The target is Stage 0 sporulation protein from Chloroflexota.

Target sequence: MSTIIGVRFKPNDRVHYFDSAGISLSAGDRVVVETEDGPREGRVAIAPGQVAHSDLKGPLSPALKRIEPDVD

Starting minibinder sequence: SKQEEEDEELFWKLMEIVWEILWALKDAVVDEVLKEYGDIYTRKEAFYMYQEIAEVLTYKIGLAILNAIKAAQ

Co-folded model of the target and the binder:
């Protein structure tokens, strides 16, 4: 099962939760995630394994890609 | 501006550091909550409450540190 990540879109924004969708992500990574308004770039604020809400209900939108071409 | 971009990048790095500190403290904080309120809250509930608070503190502490660094310059 994919893990849950937290993403901030702006420094002063709250954390929003997404499905990592099998993408390798760490805190501080730049990531593009699917939103209601289309793909949006943010930064990983809460890494996989740091989410207490394993029972978050409803569908989480997926991460689409990690931004940085030098990581496999 | 370039200074604003550098300040924003520093702010992101500070929040990353603050979050890792708060994450490292989670068990100690949850243990203290459960000593007093363990008959009311499960460990999962206490951790959820802490995480919500820690998300806000990450921003507030990160900003306070950024402002302190800038004031020292």
């Amino acid at each position: 099962m994919s893990t849950i990540i937290g993403v901030r879109f702006k420094p002063n924004d709250r954390v929003h939760y997404f499905d990592s969708a099998g993408i390798s992500l760490s805190a501080g990574d730049r990531v593009v995630v699917e939103t209601e308004d289309g793909p949006r770039e943010g930064r990983v604020a809460i890494a996989p394994g740091q989410v207490a809400h394993s029972d978050l209900k409803g569908p989480l939108s997926p991460a689409l890609k990690r931004i940085e071409p030098d990581v496999d | 501006s370039k200074q604003e971009e550098e300040d924003e990048e520093l702010f992101w790095k500070l929040m990353e550091i603050v979050w890792e500190i708060l994450w490292a403290l989670k068990d100690a904080v949850v243990d203290e909550v459960l000593k007093e309120y363990g008959d009311i809250y499960t460990r999962k509930e206490a951790f959820y409450m802490y995480q919500e608070i820690a998300e806000v503190l990450t921003y507030k502490i990160g900003l306070a540190i950024l402002n302190a660094i800038k004031a020292a310059q």

All structures and binding effects here are computed predictions, not measurements.

## Trial 1: E52K

The reference, our best design so far, is initially the starting sequence, where Glu52 on helix 2 just grazes target His53. Is E52K predicted to outperform it at binding? Yes, and it becomes the reference. Lys52 hydrogen-bonds to target Tyr17, probably helped by its longer reach.

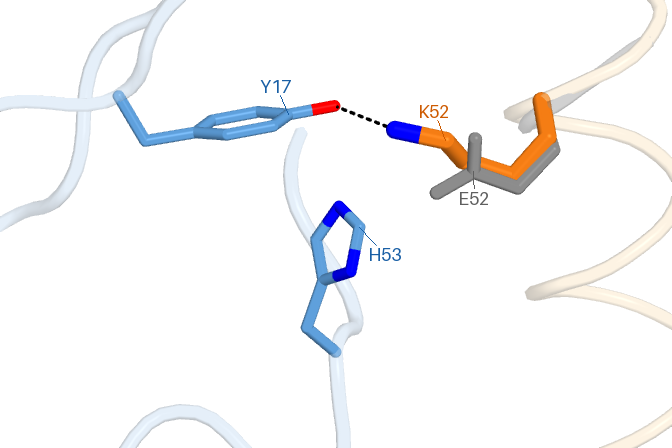
E52K beside target Tyr17 and His53, with the old side chain gray, the new one orange and target residues blue. Throughout, dashed lines are the polar contacts of just the one model drawn; only those that persist from model to model count as bonds in the text.

## Trial 2: W23Y

On helix 1, binder Trp23 rests against target Gly49 and Gln50. Quick check on W23Y: gain, loss, or wash? A predicted gain, so it stays. Tyr23 keeps the Gln50 contact, while binder Phe47 loses its packing against target Ala52. A smaller side chain may simply fit better here.

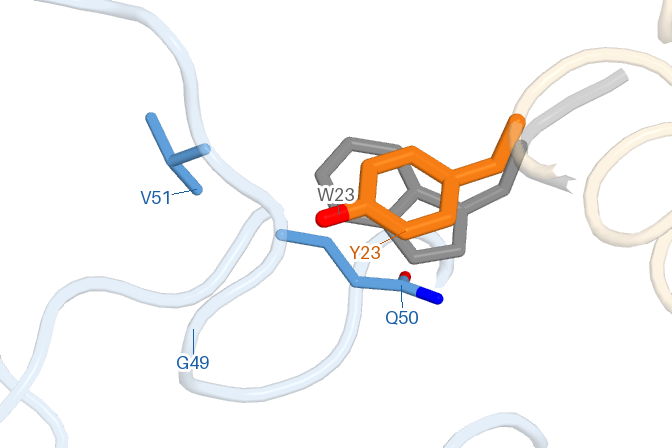
W23Y beside target Gly49, Gln50 and Val51.

## Trial 3: E55D

Binder Glu55, on helix 2, lies against target Val15 and Ile46 and hydrogen-bonds to Tyr17 and, through its own backbone, Arg8. Does E55D retain less predicted affinity than the reference? Yes, far less.

Asp55 forms a salt bridge with Arg8, still touches Val15 and bonds to its backbone, but loses Tyr17 and Ile46. Binder Glu16 also picks up target Gly28. Glutamate's extra carbon apparently provides reach that these additions cannot replace.

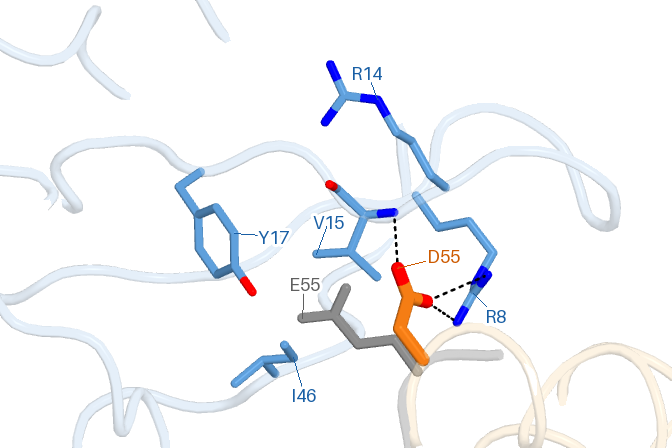
E55D among target Arg8, Arg14, Val15, Tyr17 and Ile46.

## Trial 4: E20S+Y23T

On helix 1, binder Glu20 hydrogen-bonds to target Gln50, and Tyr23 leans on the same residue. Does E20S+Y23T gain or lose affinity? It is predicted to lose a great deal.

Ser20 makes no lasting contact, Thr23 only brushes Gln50, and binder Met15 slips off target Arg8. The short side chains probably loosen the hold on Gln50, though neither mutation is isolated.

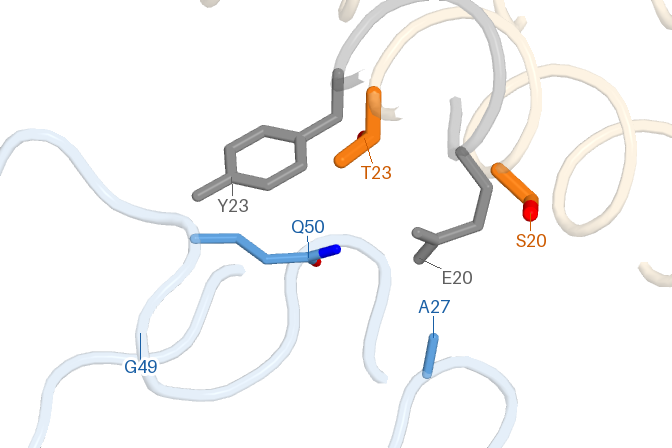
E20S+Y23T near target Ala27, Gly49 and Gln50.

## Trial 5: W12Y+E55F

Binder Trp12, on helix 1, covers target Arg8, Phe9, Lys10, Pro11 and Arg43, while binder Glu55 meets Arg8, Val15, Tyr17 and Ile46. What does W12Y+E55F do to binding strength? Predicted strength drops sharply. The variant has no reliable bound arrangement, so contacts cannot tell us which mutation matters more.

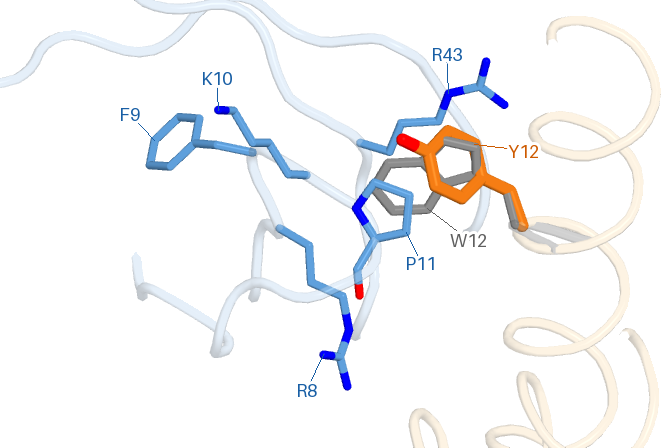
W12Y overlaid on the earlier design's pose, with target Arg8 to Pro11 and Arg43.

## Trial 6: W12Q+Q51S

This pair changes binder Trp12, with its broad contact around target Pro11, and helix 2's Gln51, which hydrogen-bonds to target Tyr17 and the Ala52 backbone. Does W12Q+Q51S outperform the reference? No, predicted binding is far weaker, and the binder's placement is uncertain. Losing the large ring, shortening residue 51, or both could be responsible.

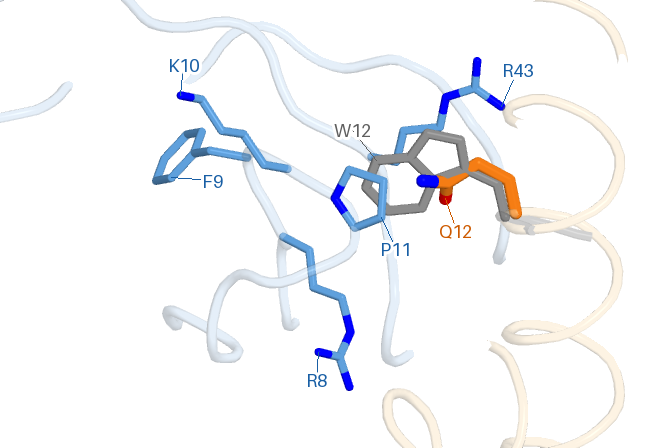
W12Q superimposed on the earlier design's pose, with target Arg8 to Pro11 and Arg43.

## Trial 7: Y23I

Binder Tyr23 sits against target Gln50. Is Y23I a gain, a loss, or a wash? A predicted wash, so the reference keeps tyrosine.

Ile23 scarcely reaches Gln50, and binder Gln51 lets go of target Ala52, but binder Trp19 gains contact with target Val51. These shifts may cancel out, and a ring seems optional at position 23.

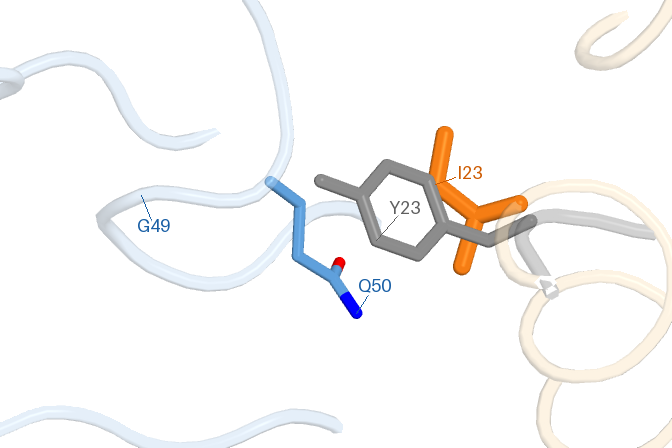
Y23I beside target Gly49 and Gln50.

## Trial 8: W12E

Now binder Trp12, which spans target Arg8 to Pro11 and Arg43, changes alone. Does W12E retain less affinity than the reference? Yes, far less in the prediction, with no dependable binding geometry.

A negative charge might look suited to arginine and lysine neighbors. But those residues also have long carbon stems, which, along with proline, probably favor a broad ring.

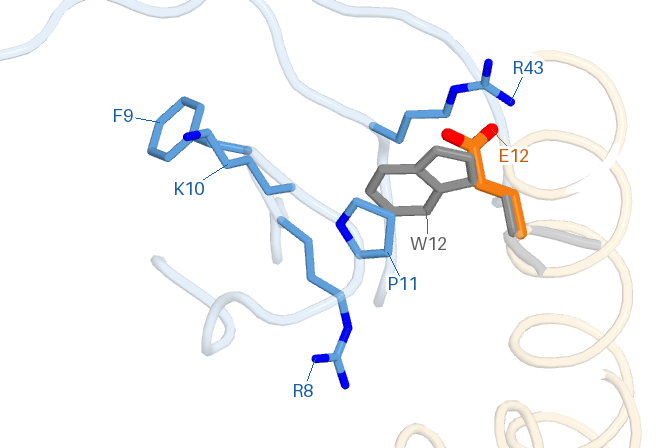
W12E laid onto the earlier design's pose, with target Arg8 to Pro11 and Arg43.

## Trial 9: E20Y

Binder Glu20 hydrogen-bonds to target Gln50. Does E20Y gain or lose affinity? It loses predicted affinity. Tyr20 finds no stable partner, suggesting that a bulky, rigid ring cannot place its hydroxyl where the flexible glutamate accepts a hydrogen bond.

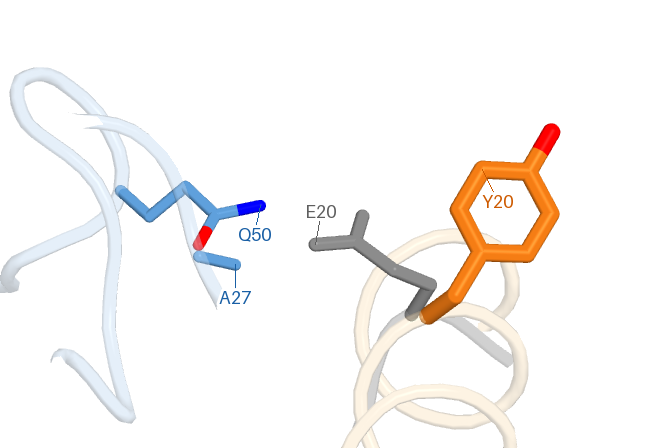
E20Y near target Ala27 and Gln50.

## Trial 10: E8S+W12E

Glu8, on the binder's helix 1, touches target Pro11, part of the patch under binder Trp12. How does E8S+W12E affect binding strength? Computed strength falls steeply, and no trustworthy complex emerges. W12E already causes a large loss alone, so this says little about Ser8, except that it offers no rescue.

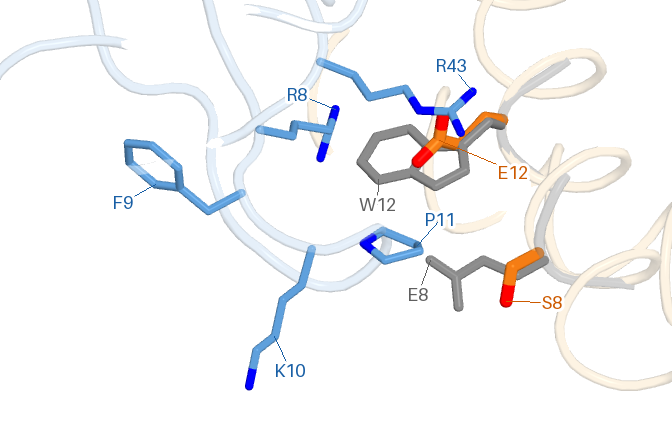
E8S+W12E overlaid on the earlier design's pose, with target Arg8 to Pro11 and Arg43.

## Trial 11: A24G

Binder Ala24, on helix 1, has no consistent contact with the target. Does A24G outperform the reference? No, they are predicted to bind alike, and alanine stays. Gly24 finds no partner either. Glycine tends to destabilize helices, but no such cost is evident here.

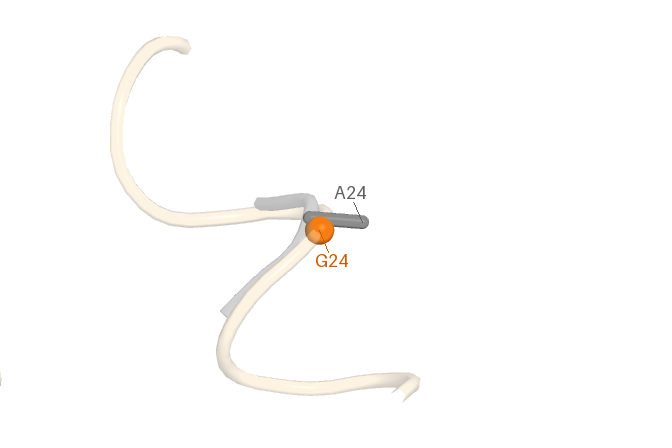
A24G, with no target residue close enough to draw.

## Trial 12: F11L+M15L

On helix 1, binder Phe11 and Met15 both press against target Pro11, and Met15 also reaches target Arg8. Gain, loss, or wash for F11L+M15L? A predicted gain, and both mutations join the reference.

Both leucines touch Pro11, though position 15 gives up Arg8. Leucine favors helices and may fit the nonpolar proline ring neatly, but the credit belongs to the pair.

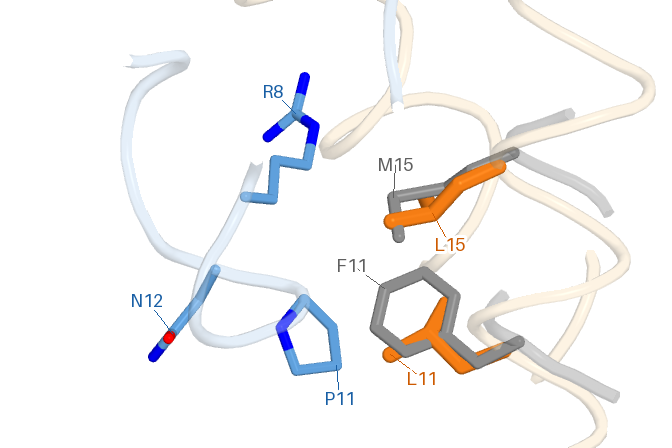
F11L+M15L near target Arg8, Pro11 and Asn12.

## Trial 13: E16T+F47E

Binder Glu16, on helix 1, contacts target Gly28, while Phe47 on helix 2 only skims target Ala52. Does E16T+F47E retain less affinity than the reference? No, it is predicted to hold more, and both mutations carry forward.

Thr16 settles against target Ala27, and Glu47 remains at the fringe of Ala52. These modest contact changes do not explain the gain.

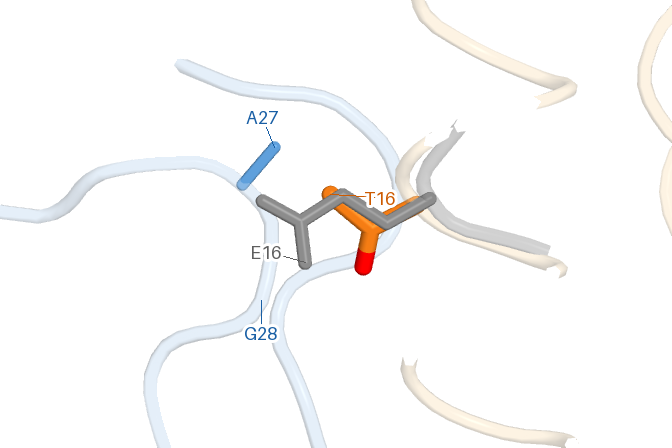
E16T beside target Ala27 and Gly28.

## Trial 14: W12Y+Y59N

Binder Trp12 covers target Arg8 to Pro11 and Arg43, and Tyr59 on helix 2 lies against target Pro11 and Asn12. Does W12Y+Y59N gain or lose affinity? Predicted affinity goes down.

Tyr12 keeps Lys10, Pro11 and Arg43 and hydrogen-bonds to the Phe9 backbone, but loses Arg8. Asn59 bonds to the Pro11 backbone. The new bonds apparently fail to repay the lost packing. Since Tyr12 can occupy this site, E55F may have contributed to the larger drop in trial 5, though the designs differ elsewhere too.

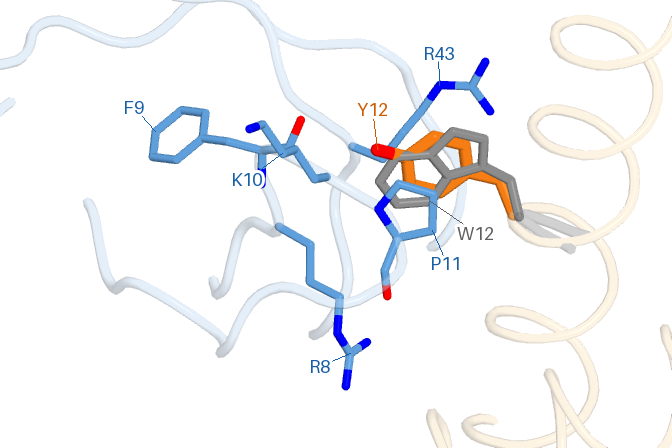
W12Y against target Arg8 to Pro11 and Arg43.

## Trial 15: Y48K

Binder Tyr48, on helix 2, rests on target Ser54. What is the impact of Y48K on binding strength? Predicted strength is about the same, so tyrosine remains. Lys48 forms a salt bridge with target Asp55, while binder Lys52 loses its hydrogen bond to target Tyr17, plausibly an even trade.

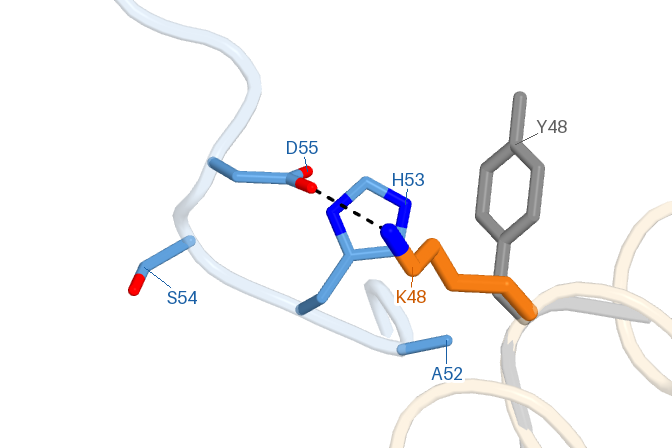
Y48K near target Ala52, His53, Ser54 and Asp55.

## Trial 16: W12T+E20Y

Binder Trp12 and Glu20 engage the target's Pro11 patch and Gln50, respectively. Does W12T+E20Y outperform the reference? No, it is expected to bind far more weakly, and it cannot be placed with confidence. E20Y is already unfavorable alone, and threonine is probably too small to stand in for tryptophan.

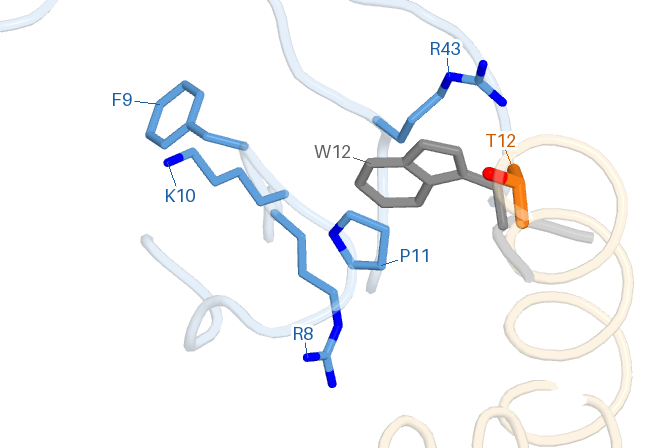
W12T superimposed on the earlier design's pose, with target Arg8 to Pro11 and Arg43.

## Trial 17: W12Q+K44L

Binder Lys44, on helix 2, touches target His53, while binder Trp12 spans the Pro11 patch. Does W12Q+K44L retain less predicted affinity than the reference? Yes, much less.

Gln12 holds on to target Arg43 alone. Leu44 still meets His53, and binder Gln51 gains target Val51. Lost packing at position 12 is the likelier cause, although neither mutation is tested separately.

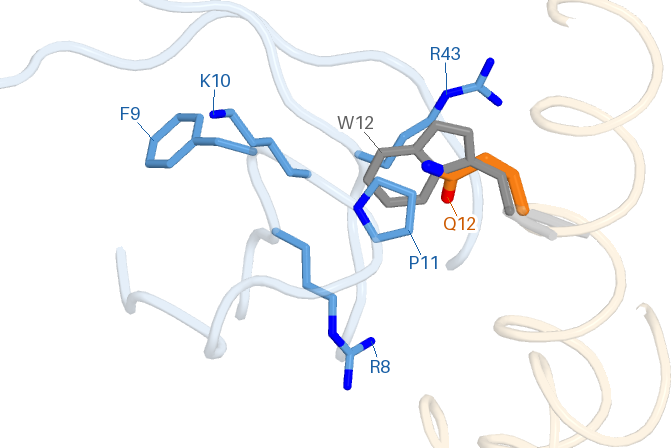
W12Q beside target Arg8 to Pro11 and Arg43.

## What this target wants

The best design overall comes from trial 13 and carries F11L+M15L+E16T+W23Y+F47E+E52K. Its predicted binding is far better than the starting design's, with a confidently modeled interface.

Final sequence: SKQEEEDEELLWKLLTIVWEILYALKDAVVDEVLKEYGDIYTRKEAEYMYQKIAEVLTYKIGLAILNAIKAAQ

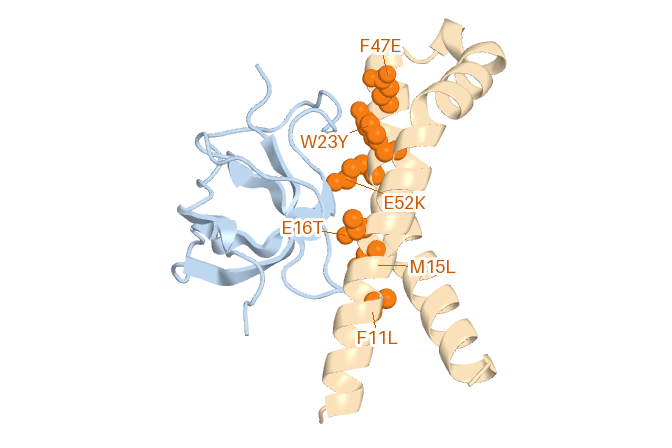
The final complex, with the target pale blue, the binder pale orange and side chains that differ from the start as orange spheres.

The predictions favor tryptophan at binder position 12, spread across target Arg8 to Pro11 and Arg43. Every variant that replaces it fares worse. Binder Leu11, Leu15 and Tyr59 complete a largely nonpolar rim around target Pro11.

Elsewhere, they favor polar side chains with reach: binder Gln51, Lys52 and Glu55 hydrogen-bond to target Tyr17, and binder Glu20 to target Gln50. Binder Trp19 also holds Gln50, and binder Glu9 pairs with target Arg43, though neither is varied. On the binder, tyrosine or isoleucine suits position 23, and Thr16 and Glu47 help as a pair.

The predictions argue against small or charged residues at binder position 12, a shorter acid at 55 and tyrosine at 20. A new salt bridge or hydrogen bond is no guarantee of improvement when existing contacts are lost along the way.